Researcher: The target is a probable F420-dependent enzyme of the PPOX class, from Streptomyces.

Target sequence: MSTHTATPTDLDTANAAAPAAPTAAAVPSRKPASGPAPRVLSDAELSELLGSQSFSVLATVRRTGHPHLSTVLHHWDPVERIVRVSTTADRLKVRQIQADPHAALHVSGPGNWSFAVAEGTAEVSAPTETPGDEIGRELLSLTPGFTDPADERGFLEQLVEERRVVIRLRVSRLYGTSLDIPVES

Starting minibinder: MSAAADLSVARATRTRSRAGDREISRYEVELKSGIRLTAYEFEDAFKALDAFYSSKELTKLSFLVKRELRR

The predicted pose of the binder on its target:
């Protein structure tokens, strides 16, 4: 019987049925289920989280209005505030961005105790068409580079063969939280 | 001149098989460092490496593995 209220954690919204007892009614009875409250991450912490993780979920808008989610290997430029993603010109996410540029990218922190979202307006480059053209060079900048020029040329040639493009998400908003789990000493 | 020198692939294979009416690919990647990875999606082989490599390094490694798979 008393277990009926086992989860009134965030339901204080005054389920109007109750009434007059403002007293302990506001009593924070849900402490065991709540754990530490989420901490809002600063812009610097969010940017660091984006830069420290390589895999993320890119959300784009389907023609139906539903989100389309895909796992991507992302690259964060904290100075220009641009997320870059290499993909091929024929991917559905590319067509979706070309039709509706609203997009977001979600990154989980280690252990999933934190996250960051980069929200903004996405665009897609033309495909690289000639090894070493401007788009190919932008895509090359998403690597540490190649010591052997033959390997660099092979990379640039593969980009053209794959019809690679760069998605540029111009970030207008970062947001996210962390549950700070106490660490041992 | 540093990080570019550390990414070497010793072996990469893709084995195709059938499970029911689906075709399944299994990727096996061995780096010259001795790290061995198995995955059923190409990109998943690299997710396990996120703790060790940056996104730039993983992008280069993806190219190197693809090149090895074509040999």
């Amino acid at each position: 019987m008393s277990t009926h209220t086992a989860t009134p954690t965030d339901l204080d919204t005054a389920n109007a049925a109750a009434p007059a007892a403002p007293t302990a009614a506001a009593v924070p009875s849900r402490k065991p289920a709540s754990g530490p409250a989420p901490r809002v991450l600063s812009d610097a912490e969010l940017s660091e989280l984006l830069g420290s993780q390589s895999f993320s979920v890119l959300a784009t808008v389907r023609r139906t209005g539903h989100p389309h989610l895909s796992t991507v290997l992302h690259h964060w430029d904290p100075v220009e505030r641009i997320v870059r993603v290499s993909t091929t010109a024929d991917r559905l996410k590319v067509r979706q961005i070309q039709a509706d540029p609203h997009a977001a990218l979600h990154v989980s922190g280690p252990g999933n105790w934190s996250f960051a979202v980069a929200e903004g307006t996405a665009e897609v480059s033309a495909p690289t068409e000639t090894p070493g053209d401007e788009i190919g060079r932008e895509l090359l900048s998403l690597t540490p580079g190649f010591t052997d020029p033959a390997d660099e040329r092979g990379f640039l040639e593969q980009l053209v063969e794959e019809r690679r493009v760069v998605i540029r998400l111009r970030v207008s908003r970062l947001y996210g939280t962390s549950l700070d789990i106490p660490v041992e000493s | 001149m540093s990080a570019a020198a550390d990414l070497s692939v010793a072996r990469a294979t893709r084995t195709r098989s059938r499970a029911g009416d689906r075709e399944i690919s299994r990727y096996e990647v061995e780096l010259k460092s001795g790290i061995r990875l198995t995955a059923y999606e190409f990109e998943d082989a690299f997710k396990a490496l996120d703790a060790f490599y940056s996104s730039k390094e993983l992008t280069k490694l993806s190219f190197l593995v693809k090149r090895e798979l074509r040999r």

Modeller: All structures and binding outcomes here are computed predictions, with no measurements behind them.

Researcher: What do the binder substitutions A4M and K56Q do?

Modeller: Together they are predicted to weaken binding greatly. In the starting binder, Lys56 of helix 2 hydrogen-bonds to the backbone of target Ser141 and lies along Leu142, Thr143 and Pro144, while Ala4, in a loop, only grazes the target. The variant has no reliable bound arrangement. Losing lysine's long side chain may matter, but the effects of the two substitutions cannot be separated.

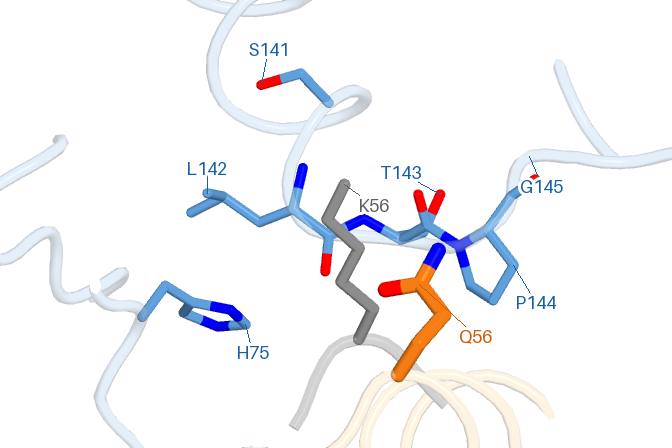
K56Q is overlaid on the earlier pose near target Ser141, Leu142, Thr143 and Pro144, with the old side chain gray, the new one orange and target residues blue. Each close-up shows one of several predicted models, with close polar atoms joined by dashes; only those that persist from model to model count as bonds in the text.

Researcher: What about A4M with F46Y?

Modeller: This pair is also predicted to weaken binding sharply. Binder Phe46, in helix 1, only brushes target Phe55, as binder Ala4 does target Pro144, Gly145 and Thr147. Such faint contacts don't explain why the variant cannot be placed with confidence. Both variants so far share Met4, which makes it suspect without establishing it as the cause.

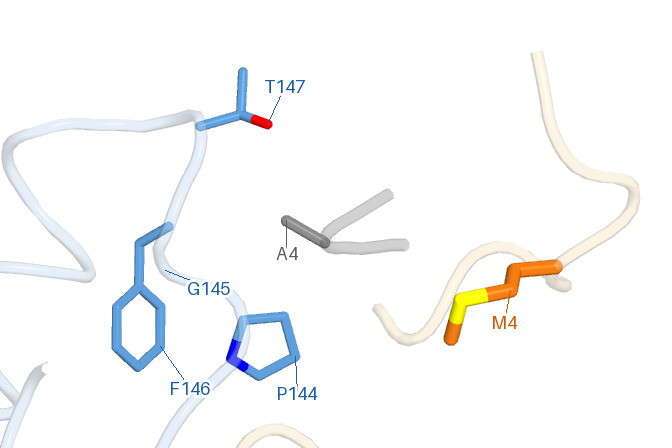
A4M is overlaid on the earlier pose beside target Pro144, Gly145, Phe146 and Thr147.

Researcher: And E43D with K60T?

Modeller: Binding is predicted to weaken greatly, and the binder's placement becomes uncertain. Its Glu43, in helix 1, has no consistent contact, but its Lys60, in helix 2, rests on target Pro144 and Phe146 and hydrogen-bonds to the Gly145 backbone. Short, branched threonine probably cannot reach that loop in the same way, though it isn't tested alone.

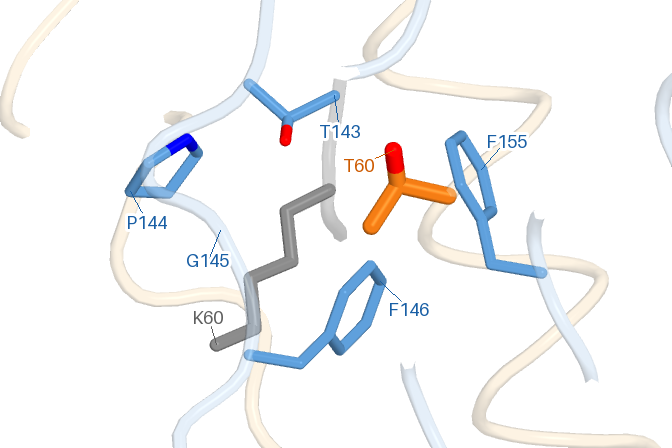
K60T is shown with target Pro144, Gly145 and Phe146.

Researcher: How does E43D fare with F63K?

Modeller: The prediction is again much weaker binding, with no dependable pose. Binder Phe63, in helix 2, nestles against target Phe146, Gly154, Phe155 and Gln158. Lysine would replace a ring with a charge in this partly aromatic patch, a plausible cause, although Asp43 could contribute.

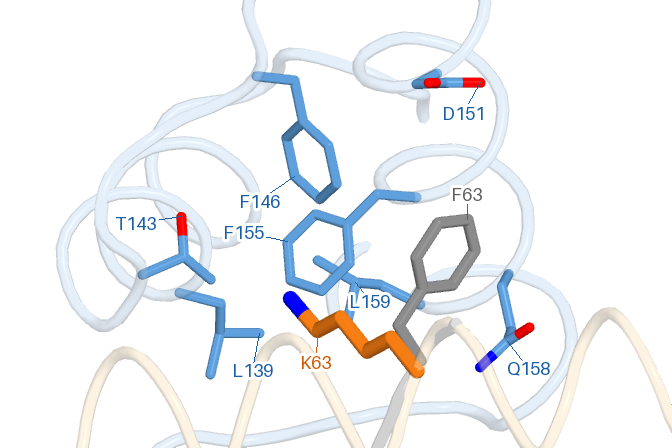
F63K is overlaid on the earlier pose among target Phe146, Asp151, Phe155 and Gln158.

Researcher: What happens with A4L and E43D?

Modeller: Predicted binding is essentially unchanged, so the starting design remains the running best. Binder Leu4 lacks alanine's faint contacts, while Asp43 just reaches target Thr71 and Arg91. Since Asp43 is tolerated here, K60T and F63K become the likelier causes of the earlier losses.

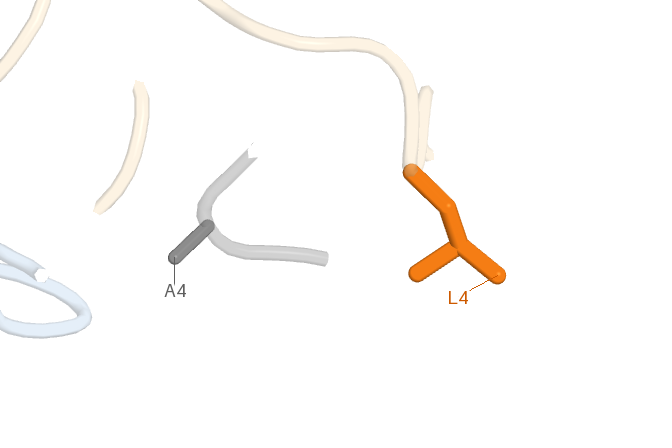
A4L is shown with the old binder laid onto the new pose and no target residue close enough to draw.

Researcher: What about F46L with S55A?

Modeller: These are predicted to strengthen binding, and the variant becomes the running best. Binder Leu46 brushes target Phe55 much as phenylalanine does. In binder helix 2, Ala55 keeps the backbone hydrogen bond and packing with target Ser54, but gives up serine's hydrogen bonds to His75 and the His74 backbone, along with its packing against Leu73 and His75. Binder Thr59 gains contact with target Leu142.

The lost bonds don't explain a gain. Alanine may stabilize the helix and spare the cost of burying a hydroxyl, but either substitution could be responsible.

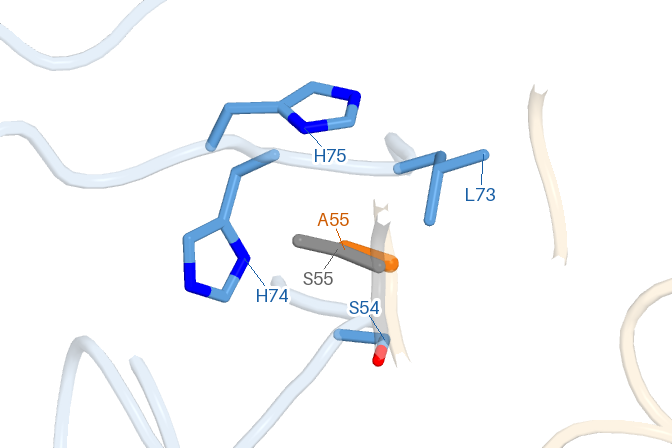
S55A is shown beside target Ser54, Leu73, His74 and His75.

Researcher: With those two carried forward, what do D50S and Y53S do?

Modeller: They are predicted to weaken binding. Binder Asp50, in helix 1, hydrogen-bonds to target Ser54 and leans on Phe55; serine keeps only the packing. Binder loop position 53 grazes target Ser54 either way. The missing hydrogen bond is the visible suspect, perhaps because serine is too short, though removing the tyrosine ring may also matter.

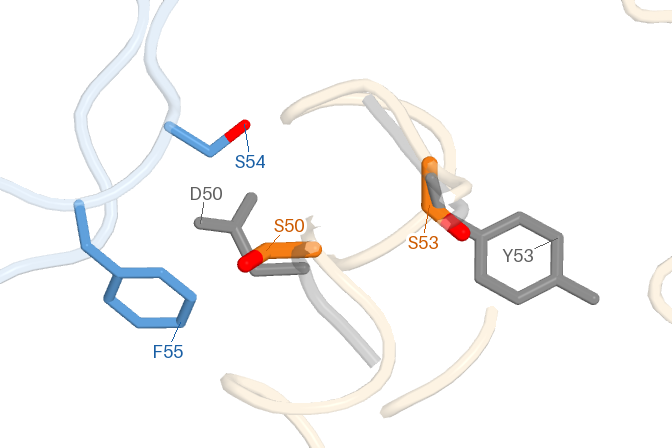
D50S and Y53S are shown with target Ser54 and Phe55.

Researcher: And I24T?

Modeller: It leaves predicted binding about level and isn't kept. Binder position 24 lies in strand 2, where neither isoleucine nor the more polar threonine engages the target consistently.

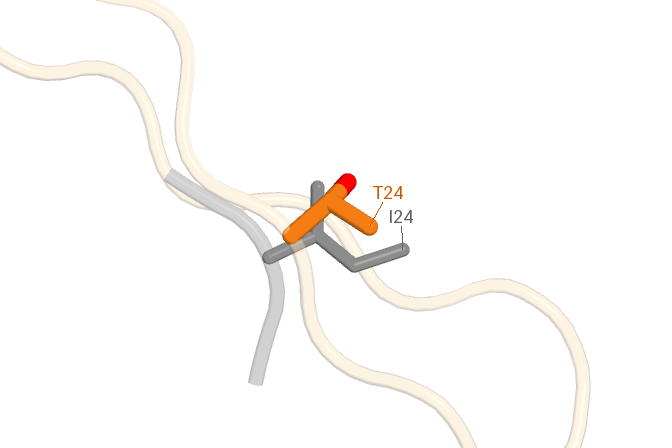
I24T is shown with no target residue near enough to draw.

Researcher: What does E57K do?

Modeller: On its own, it is predicted to weaken binding severely. Binder Glu57, in helix 2, only skims target Pro144, so direct contacts don't account for the loss of a credible pose. Reversing the charge next to binder Lys56 and Lys60 might destabilize an already positive helix.

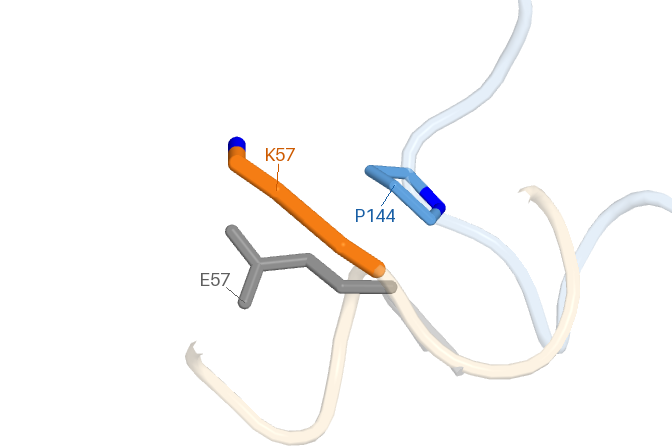
E57K is shown near target Pro144.

Researcher: How about D50E with F63Q?

Modeller: Much weaker binding is predicted, with no trustworthy placement. Glutamate lengthens the binder side chain that bonds to target Ser54, while glutamine removes the ring lying against target Phe146 and Phe155. Another polar replacement for binder Phe63 faring poorly suggests that the ring matters, but Glu50 may share the blame.

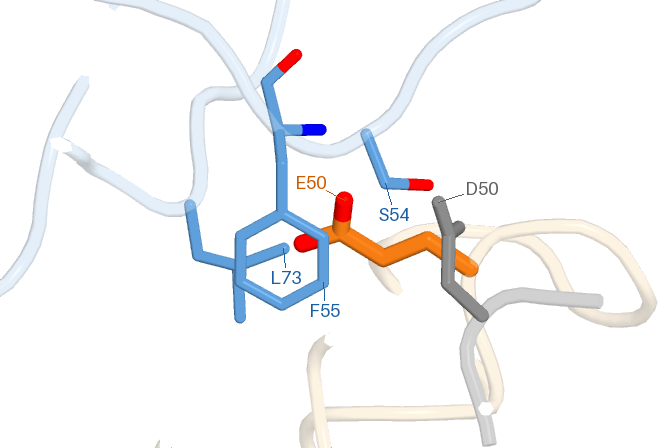
D50E is overlaid on the earlier pose near target Ser54, Phe55 and Leu73.

Researcher: And K47E?

Modeller: This substitution is predicted to weaken binding. Binder position 47, in helix 1, sits against target Phe55 with either side chain, so the contacts give no clear reason. A positive lysine may suit the electron-rich face of that ring better than a carboxylate does.

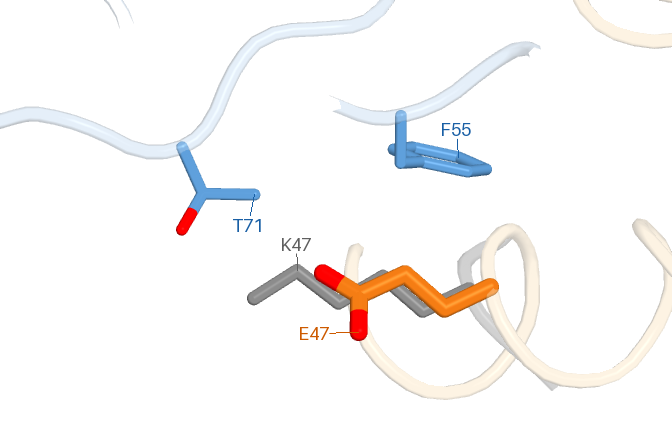
K47E is shown with target Phe55 and Thr71.

Researcher: What comes of F63I with R67V?

Modeller: Predicted binding weakens greatly, and no convincing complex emerges. Binder helix 2 loses both the Phe63 ring and Arg67, which forms a salt bridge with target Asp151. Both replacements are beta-branched, which helices tend to disfavor. Keeping position 63 hydrophobic is not enough in this pair, though isoleucine alone is untested.

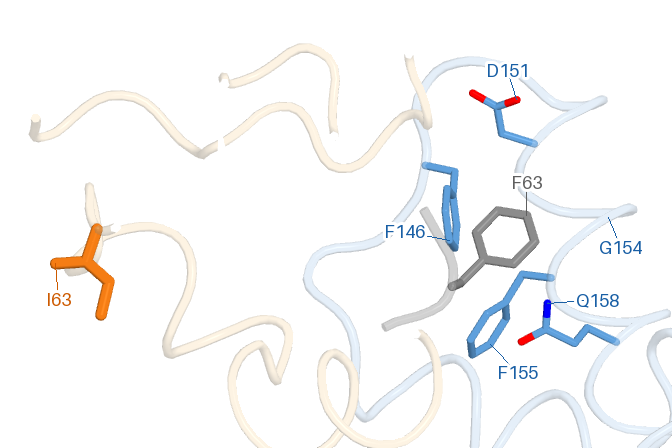
F63I is overlaid on the earlier pose among target Phe146, Asp151, Gly154, Phe155 and Gln158.

Researcher: What about K66H?

Modeller: Binding is predicted to weaken. Binder Lys66, in helix 2, forms a salt bridge with target Glu162 while sitting near the like charge of Arg164. Histidine, shorter and mostly neutral, has neither interaction and merely grazes target Gln158. The bridge seems to be worth more than relief from the repulsion.

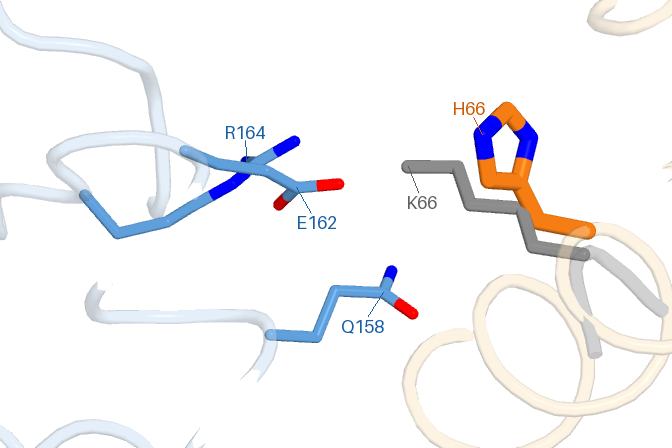
K66H is shown with target Gln158, Glu162 and Arg164.

Researcher: And K60R with K66E?

Modeller: The pair is predicted to weaken binding by a wide margin. Binder Arg60 preserves lysine's contacts with target Pro144, Gly145 and Phe146. Binder Glu66, however, puts a negative charge beside target Glu162, and a new salt bridge from binder Arg70 to Glu162 doesn't rescue the variant. Turning attraction into repulsion is the likelier cause, consistent with K66H, although Arg60 isn't cleared.

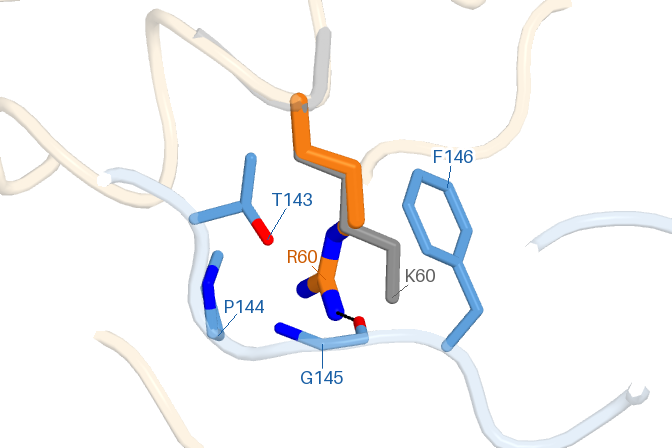
K60R is shown along target Thr143, Pro144, Gly145 and Phe146.

Researcher: What does A45V do?

Modeller: It is predicted to strengthen binding, and it joins F46L and S55A in the running best. Binder position 45, in helix 1, has no lasting target contact before or after, so the interface doesn't explain the gain. The larger valine might improve packing within the binder itself.

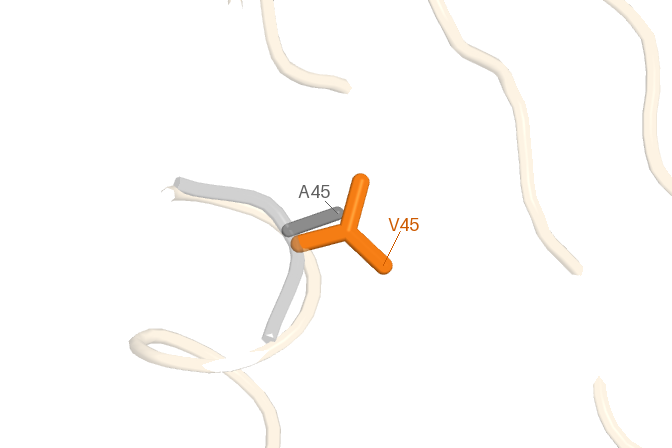
A45V is shown with no target residue within drawing range.

Researcher: On that background, what about A19V?

Modeller: Predicted binding stays about the same, and the substitution is not carried forward. Binder position 19, in strand 1, makes no persistent contact as alanine or valine, so the added bulk apparently offers the target nothing.

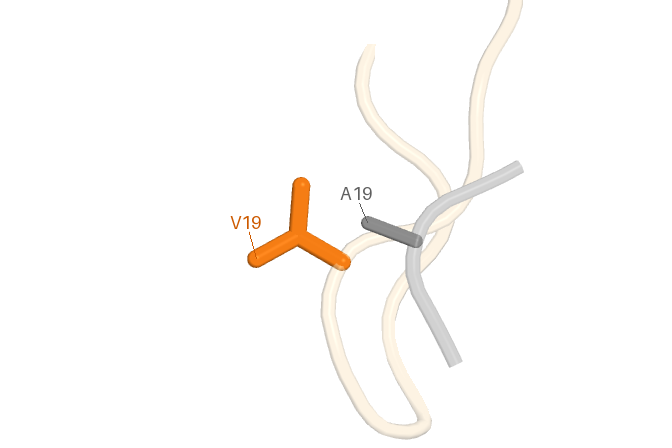
A19V is shown with no target residue close enough to include.

Researcher: And A4S with E43Q?

Modeller: No appreciable change in binding is predicted, so the running best stands. Binder position 4 remains without a stable contact. Binder Glu43 grazes target Thr71, and neutral Gln43 also brushes target Phe55 and Val72, apparently too lightly to matter.

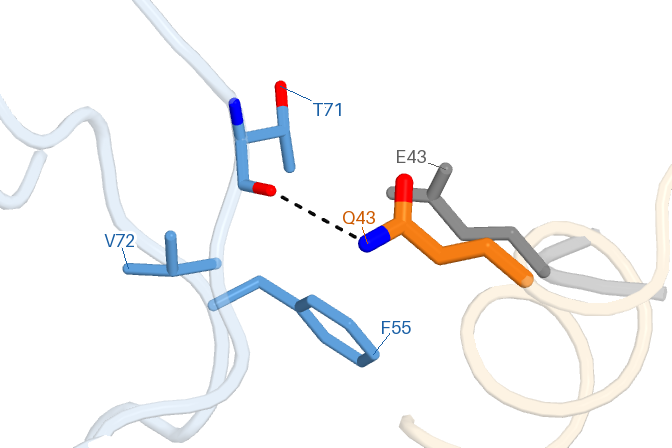
E43Q is shown near target Phe55, Thr71 and Val72.

Researcher: Which design is best overall?

Modeller: The one carrying A45V, F46L and S55A. It is predicted to bind far more strongly than the starting design, and its interface is modelled with confidence.

Final sequence: MSAAADLSVARATRTRSRAGDREISRYEVELKSGIRLTAYEFEDVLKALDAFYSAKELTKLSFLVKRELRR

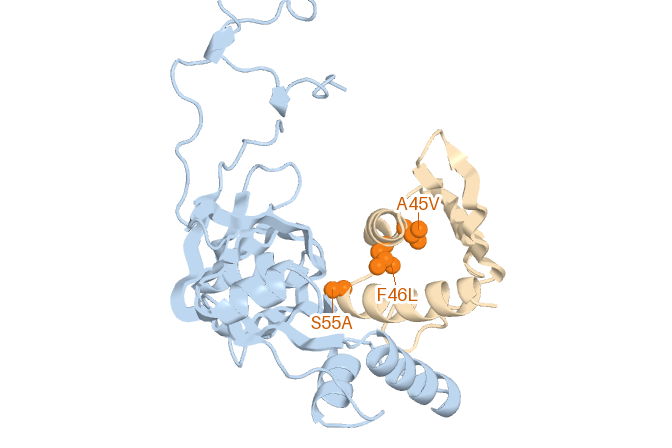
The final complex is shown with the target pale blue, the binder pale orange and the side chains that differ from the start as orange spheres.

Researcher: What does this target want from a binder?

Modeller: The predictions favor an interface carried mainly by binder helix 2. An aromatic Phe63 meets target Phe146 and Phe155, while long side chains at binder positions 56 and 60 lie along the target from Ser141 to Phe146 and bond to its backbone. The evidence for these three positions comes from paired substitutions. Positive binder residues Lys66, Arg67 and Arg70 meet target Glu162, Asp151 and Glu161 respectively, with Lys66 the best supported.

Around target Ser54 and Phe55, the predictions favor binder Lys47 for packing and Asp50 for hydrogen bonding. Binder Leu58 rests on target Leu73, and binder Thr59 bonds to target His75, though neither is varied. A small Ala55 together with Leu46 is favored on the binder, as is Val45 despite its lack of target contact.

The binder changes to avoid are charge reversals at 47, 57 and probably 66, and loss of the salt bridge at 66. Less certainly, the predictions also disfavor removing the ring at 63, shortening the side chains at 50, 56, 60 or 67, and placing methionine at 4.